Biochemist: What is the target?

Structural biologist: A CXXX repeat peptide modification system protein from Clostridium, or possibly one domain of it. The binder is a nanobody, numbered sequentially along its chain rather than by an antibody scheme.

Biochemist: Here is the target sequence: MLGVLKVFKEKLGNLKLNEREEILMLLERKWALEELMDALDSQPYSDEEKKDLHIRIVADLEKNQVAYKKWMSDITEKYHWKIGDEARCKIDFNTSEIFIVQQSE

And the starting nanobody: QVQLVESGGGLVQAGGSLRLSCAASESASNIHAIGWFRQAPGPEREFVATINFPRDRKYYRNSVKGRFTISRDNAKNTVYLQMNNMKPEDTAVYYCAAQVWFIVFGFPSYDYWGQGTQVTVSS

Where is the site?

Structural biologist: It spans a helical stretch from the target's Glu21 to Ser42, another helix bearing Tyr68, and a strand and adjoining loop from Arg88 to Phe93. All three nanobody CDRs and part of the framework reach it. Every structure and binding outcome here is computed, not measured. Each design is compared with the baseline, the best design so far.

Biochemist: How would you classify I103G: affinity-enhancing, affinity-reducing or neutral?

Structural biologist: Strongly affinity-reducing, by prediction. The binder's Ile103, in CDR3, makes a backbone hydrogen bond to the target's Tyr68, and with glycine the model finds no reliable binding position. Glycine could still make that bond, so I suspect the trouble is a loop that has become too flexible.

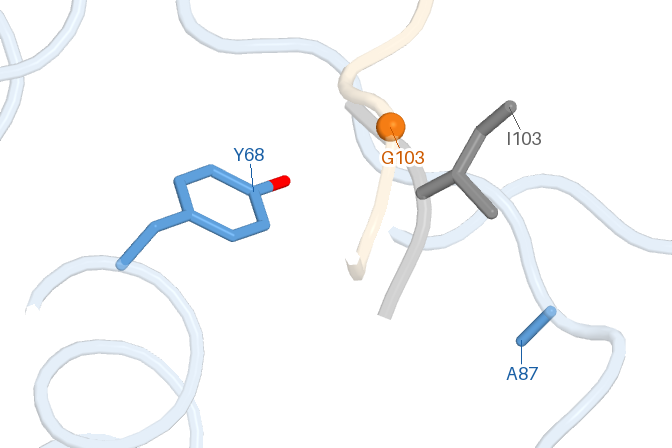
I103G laid onto the baseline pose near the target's Tyr68 and Ala87, with the old side chain gray, the new one orange and target residues blue. Throughout, dashed lines are the polar contacts of just the one model drawn; some don't hold up in repeat predictions, and the text doesn't count them.

Biochemist: If we introduce P54V/F102L/V104E, should we expect the binder to improve?

Structural biologist: No, expect a steep decline, with no dependable complex. The binder's Pro54, in CDR2, rests against the target's Leu24 and Phe93. In CDR3, Phe102 nestles among the target's Ile23, Leu27, Tyr68, Cys89, Ile91 and Phe93, and its backbone hydrogen-bonds to that of Cys89. Val104 only grazes the surface. Leucine may underfill the largely hydrophobic pocket around Phe102, but any of the three mutations could be responsible.

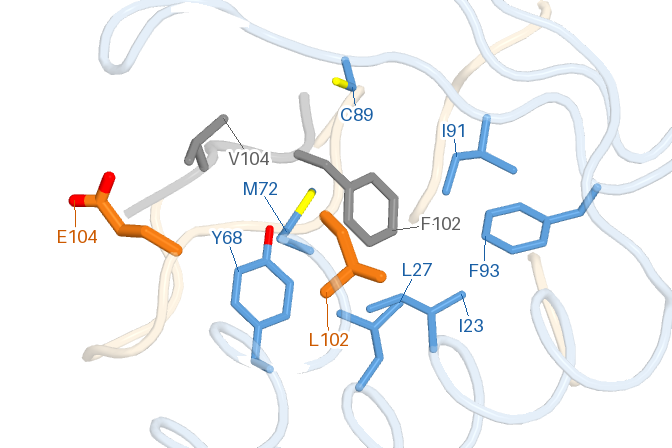
F102L/V104E laid onto the baseline pose, with the target's Ile23, Leu27, Tyr68, Met72, Ile91 and Phe93.

Biochemist: Can I order W101E/G106L/F107K without worrying about losing binding?

Structural biologist: No, predicted binding drops sharply, and the docking becomes uncertain. All three are in CDR3. Trp101 lies against the target's Arg88, Cys89, Lys90 and Val101, while Gly106 hydrogen-bonds through its backbone to Tyr68. Phe107 sits between the target's helices, against Leu26, Leu27, Lys30, Asn64, Gln65 and Tyr68. A charged lysine looks ill-suited there, though this design cannot separate the effects.

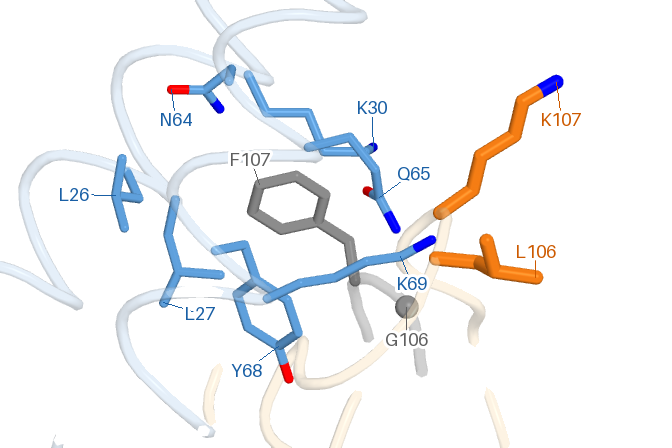
G106L/F107K laid onto the baseline pose, with the target's Leu26, Leu27, Lys30, Gln65 and Tyr68.

Biochemist: Does W101D/F102I/G106L disrupt association with the target?

Structural biologist: Yes, the prediction is severe disruption, leaving no trustworthy arrangement. Aspartate replaces the binder's ring beside the target's Arg88 and Lys90, isoleucine replaces the ring in the pocket, and leucine adds bulk near Tyr68. Phe102 and Gly106 have each been changed in two losing designs now, which makes them suspects, but neither has been changed alone.

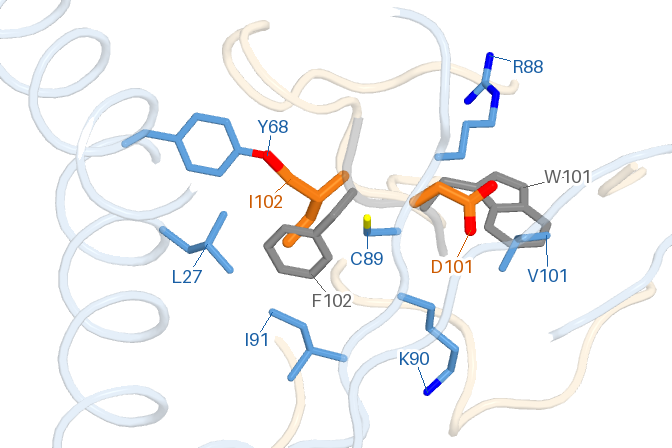
W101D/F102I with the target's Leu27, Tyr68, Arg88, Cys89, Lys90 and Ile91.

Biochemist: True or false: V100I makes the nanobody a weaker binder.

Structural biologist: True, it is predicted to be much weaker. The binder's Val100, in CDR3, leans on the target's Lys90, and with isoleucine the model cannot place the nanobody convincingly. That is a big response to one extra carbon. Space may be tight, although the contact alone does not explain it.

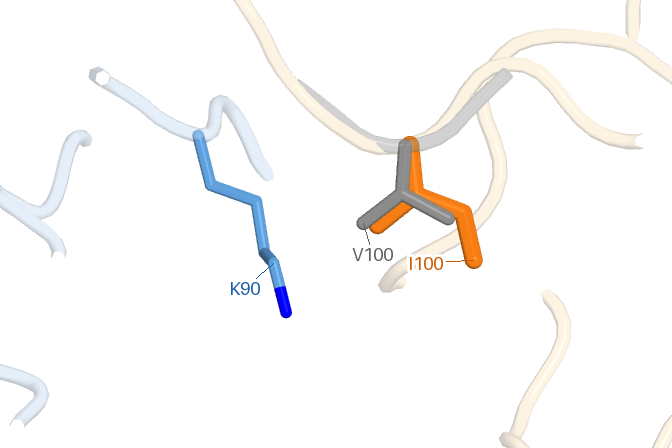
V100I beside the target's Lys90.

Biochemist: Which class does P54V/F107R/P108K fall into?

Structural biologist: Affinity-reducing, by a wide predicted margin, with no settled pose. The binder's Phe107 and Pro108 both cover the target's Leu27. Arginine and lysine would put two positive charges over that leucine and near the target's Lys30, plausibly a poor match. The design also removes two prolines that may shape their loops, so the blame stays unassigned.

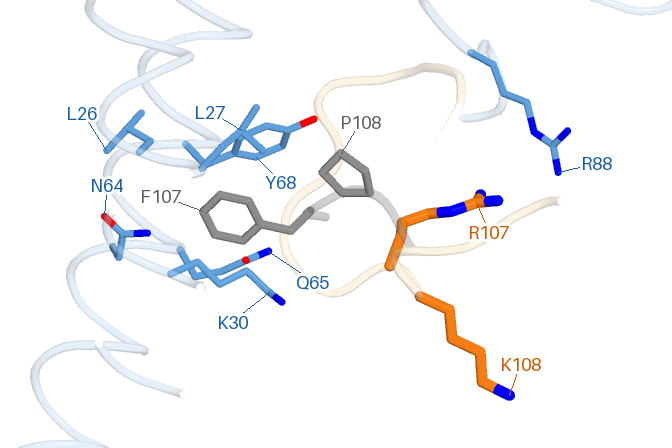
F107R/P108K laid onto the baseline pose, with the target's Leu26, Leu27, Lys30, Tyr68 and Arg88.

Biochemist: Should we expect an improvement from I31F?

Structural biologist: No, expect a large decline. The binder's Ile31, in CDR1, has no consistent contact with the target, yet phenylalanine leaves the binding mode unresolved. Contacts offer no explanation. Perhaps the larger ring disturbs the way the loop folds against the nanobody.

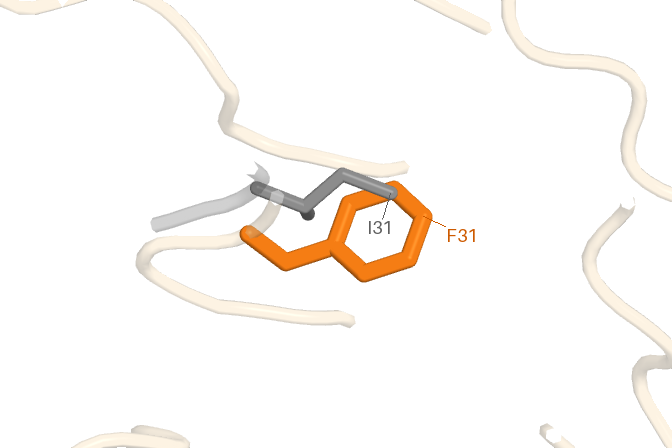
I31F, with no target residue close enough to be drawn.

Biochemist: Is I103T safe to order?

Structural biologist: No, binding is predicted to fall heavily, again without a reliable complex. Threonine is branched like isoleucine and has the same backbone available for the bond to the target's Tyr68, but it is smaller and polar. Taken with glycine, this suggests that the binder's position 103 needs some nonpolar substance or particular control of the loop's shape.

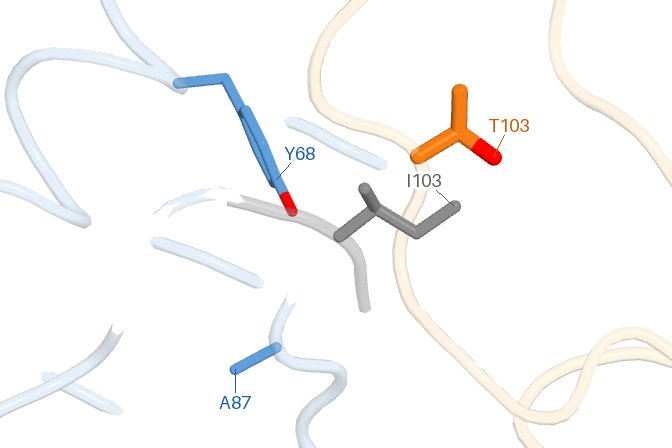
I103T laid onto the baseline pose, near the target's Tyr68 and Ala87.

Biochemist: Does H32N/W101E/V104Q disrupt association?

Structural biologist: No, association is predicted to be promoted, and this becomes the baseline. The binder's Glu101 gives up tryptophan's contacts with the target's Cys89 and Val101, but stays against Arg88 and Lys90 and forms a salt bridge with Arg88. Asn32, in CDR1, only brushes the target's Phe93, where histidine sat more firmly, and Gln104 remains peripheral. Elsewhere, the binder's Asn30 gains a hydrogen bond to the target's Lys9, and Ile103 meets Arg88.

Biochemist: Is the salt bridge the reason?

Structural biologist: An acid suits that basic patch, but three mutations arrive together, so none can take the credit. We do learn that Glu101 can be accommodated, which points to G106L or F107K in the earlier design containing it.

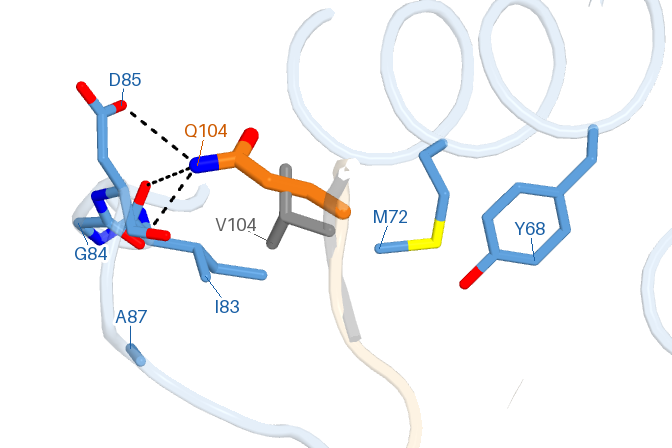
V104Q with the target's Tyr68, Met72, Ile83, Gly84 and Asp85.

Biochemist: True or false: G106L on this baseline weakens binding.

Structural biologist: True, the model makes it far weaker and no longer settles on a pose. The binder's Gly106 holds its backbone close enough to hydrogen-bond with the target's Tyr68. Leucine may not fit there, or the loop may need a bend that only glycine makes easily. This mutation could account for both earlier losses that included it.

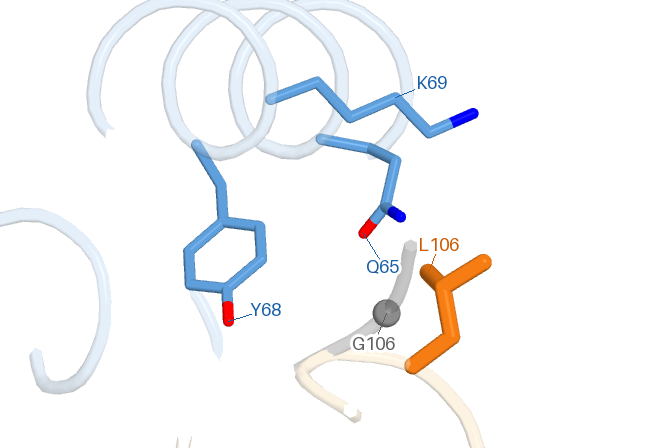
G106L laid onto the baseline pose, with the target's Gln65, Tyr68 and Lys69.

Biochemist: How do you classify V100R?

Structural biologist: As strongly affinity-reducing in the prediction, with no credible docking. The binder's valine against the target's Lys90 becomes a long, positively charged side chain, with the target's Lys9 also nearby. Repulsion may contribute, but uncharged isoleucine fares badly too, so limited room is the inference that covers both.

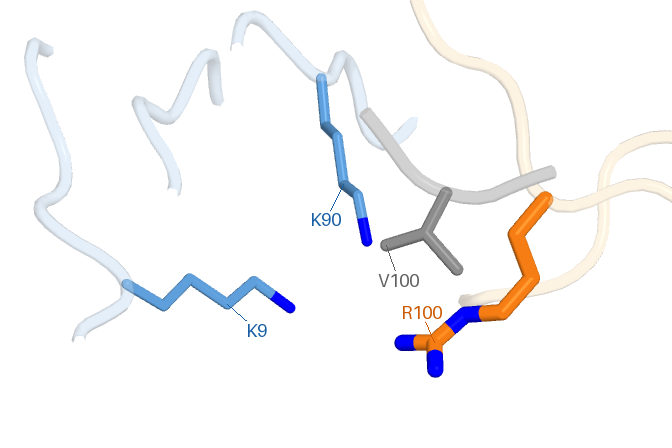
V100R with the target's Lys9 and Lys90.

Biochemist: If we introduce S109G, should the binder improve?

Structural biologist: Yes, improvement is expected, and the mutation joins the baseline. Neither serine nor glycine at this CDR3 position keeps contact with the target, so the changes appear elsewhere. The binder's Asn30 trades its hydrogen bond to the target's Lys9 for one to the backbone of Ile91, and Asn32 settles against the target's Leu27 and Phe93. Framework Phe47 loses contact with the target's Trp31. Glycine may let the loops seat themselves better, an indirect effect.

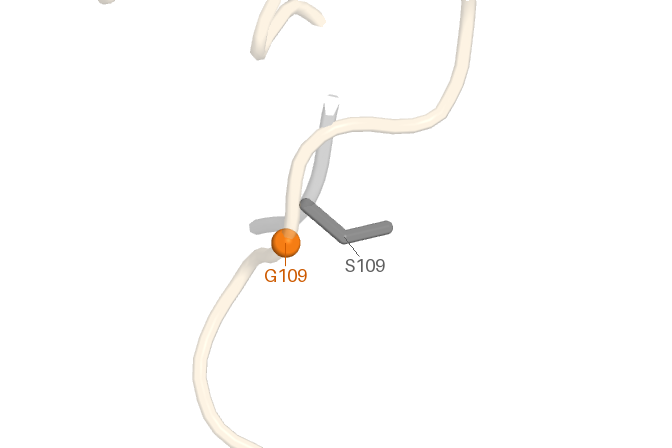
S109G, with no target residue near enough to be drawn.

Biochemist: Can I order F107K on its own without losing binding?

Structural biologist: No, a large drop is predicted, and the placement becomes unreliable. In this baseline the binder's Phe107 lies against the target's Leu26, Leu27, Lys30 and Tyr68. Lysine lacks the broad nonpolar face and brings a like charge toward Lys30. This time the mutation is isolated, and the same reasoning would fit the earlier design with arginine here.

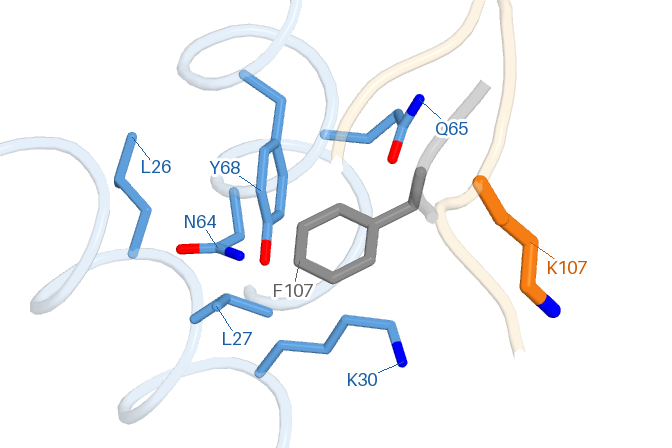
F107K with the target's Leu26, Leu27, Lys30, Asn64, Gln65 and Tyr68.

Biochemist: Does S29N disrupt association?

Structural biologist: No, predicted association is essentially unaffected, and the baseline keeps serine. The binder's Ser29, in CDR1, hydrogen-bonds to the target's Asp92, touches Asn94 and pairs backbone to backbone with Phe93. Asparagine loses the bond to Asp92 but still touches both neighbors and keeps the backbone pairing. That particular bond seems dispensable.

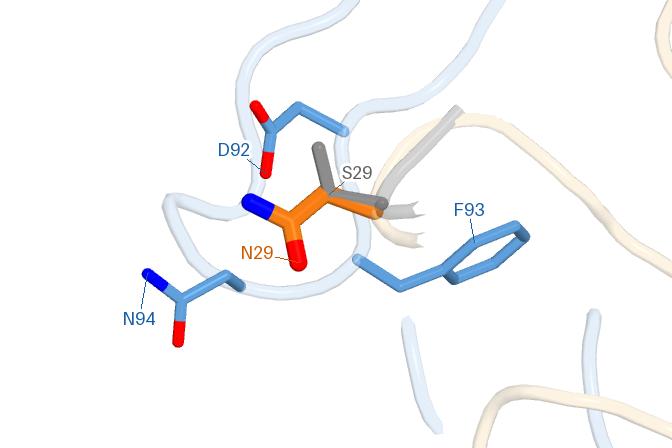
S29N with the target's Asp92, Phe93 and Asn94.

Biochemist: True or false: P54E makes it a weaker binder.

Structural biologist: True, much weaker by prediction. The binder's Glu54 forms a salt bridge with the target's Arg20 and still touches Leu24, but loses proline's contact with Phe93. The binder's Gln104 gains contact with the target's Met72, while Asn30 loses its bond to Ile91 and Asn32 leaves Leu27. Apparently the salt bridge cannot repay the loss of proline's compact, rigid fit. That could also apply to the two designs with valine here.

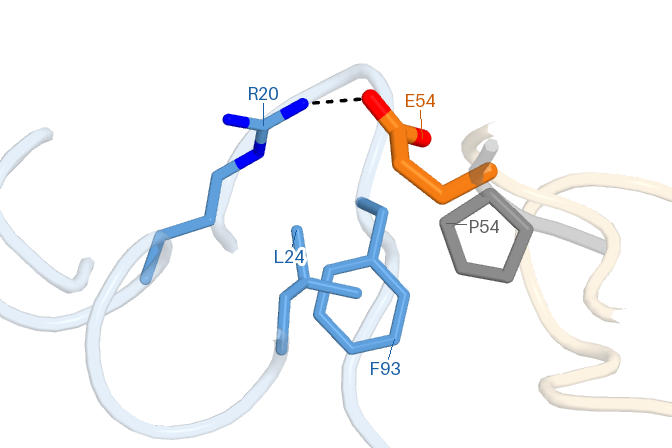
P54E with the target's Arg20, Leu24 and Phe93.

Biochemist: Is R55T/K58V/F105D affinity-enhancing, affinity-reducing or neutral?

Structural biologist: Predicted to be about neutral, so the baseline stands. In CDR2, Arg55 forms salt bridges with the target's Glu21 and Glu28 and touches Leu24, whereas threonine only meets Glu28, through a hydrogen bond. The binder's position 58 skims the target's Glu35 either way. In CDR3, Asp105 swaps phenylalanine's contact with the target's Asp85 for a salt bridge with Lys69. The binder also loses Asn32's contact with Phe93 and Tyr59's bond to the Glu28 backbone. Gains and losses may cancel, or these contacts may matter little.

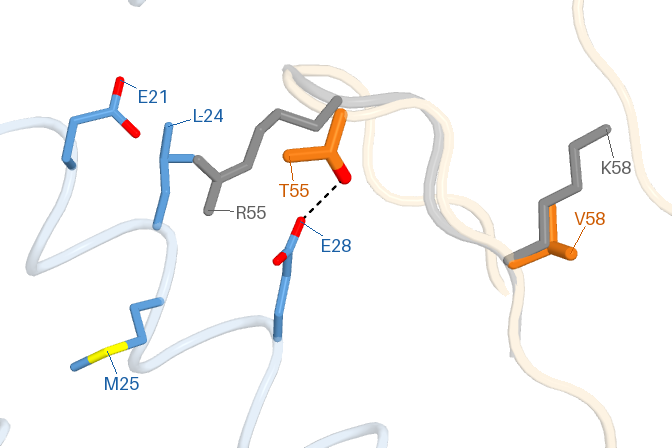
R55T/K58V with the target's Glu21, Leu24, Met25 and Glu28.

Biochemist: Would you expect N30S/Q104E/F105D to improve the binder?

Structural biologist: No, I expect a severe decline, since the model yields no dependable complex. The binder's shorter Ser30 may miss the target's Ile91 backbone, which asparagine reaches. Glu104 and Asp105 put adjacent negative charges near the target's Asp85. Asp105 is tolerated in the previous design, while Glu104 has now appeared in two losing ones, so I suspect it, without an isolated test.

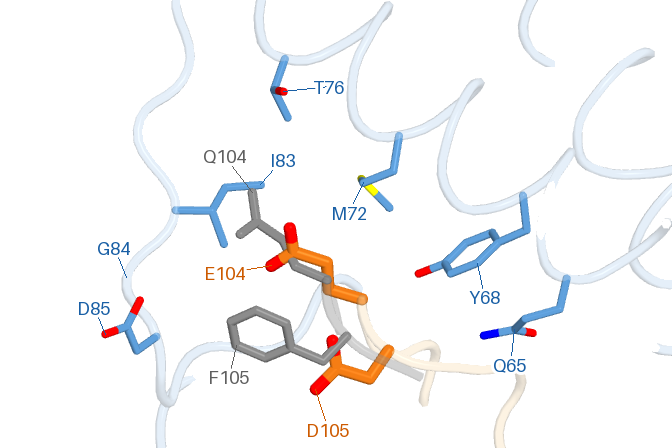
Q104E/F105D with the target's Tyr68, Met72, Ile83, Gly84 and Asp85.

Biochemist: Can I order I103P without worrying about losing binding?

Structural biologist: Yes, binding is predicted to improve, and this becomes the baseline. The binder's Pro103 keeps the backbone hydrogen bond to the target's Tyr68 but drops isoleucine's contact with Arg88. The binder's Asn30, Phe102 and Phe107 also lose contacts, with Ile91, Tyr68 and Leu26 respectively, so contacts do not explain the gain. My inference is that nonpolar, rigid proline holds CDR3 in a useful shape, as glycine and threonine may not, though those were tried on the starting design.

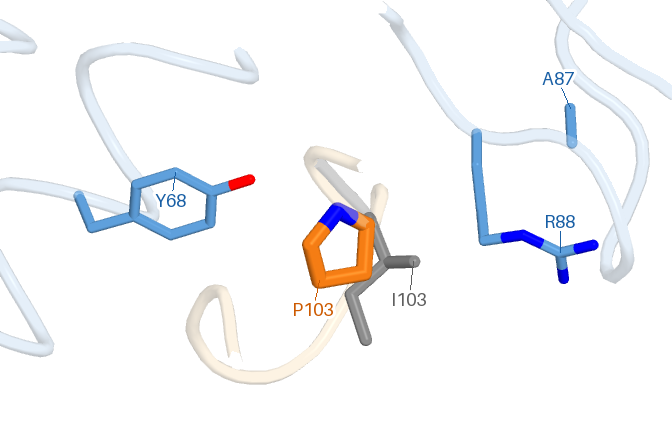
I103P with the target's Tyr68, Ala87 and Arg88.

Biochemist: Which design is best overall?

Structural biologist: The one carrying H32N/W101E/I103P/V104Q/S109G. Its interface is confidently modelled, and its predicted binding is far better than that of the start.

Its sequence is: QVQLVESGGGLVQAGGSLRLSCAASESASNINAIGWFRQAPGPEREFVATINFPRDRKYYRNSVKGRFTISRDNAKNTVYLQMNNMKPEDTAVYYCAAQVEFPQFGFPGYDYWGQGTQVTVSS

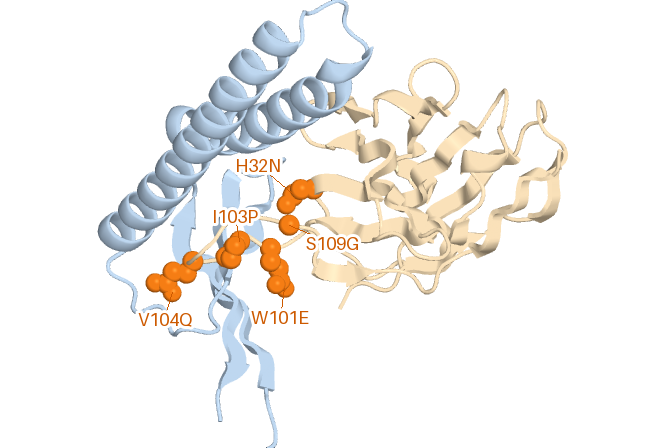
The whole final complex, with the target pale blue, the binder pale orange and side chains that differ from the start as orange spheres.

Biochemist: So what does this target want from a binder?

Structural biologist: The predictions favor aromatic rings at the binder's 102 and 107, on either side of the target's Leu27, although only 107 is tested alone. Around them they favor a small Val100 against Lys90, proline at 103 and glycine at 106 and 109. Glu101 suits the target's Arg88 and Lys90, but its benefit is inseparable from those of Asn32 and Gln104. Pro54 should stay against the target's Leu24 and Phe93.

The rest of the modelled interface is largely untested. The binder's Phe47, Thr50, Tyr59 and Tyr110 surround the target's Trp31, while Lys65 and Asn62 make polar contacts with Glu35, Asp38 and Ser42. Positions 29, 55, 58 and 105 look more forgiving.

The predictions argue against larger side chains at 31, 100 and 106, glycine or threonine at 103, positive charge at 107 and possibly an acid at 104. They also warn against trading a snug hydrophobic contact for a salt bridge at 54.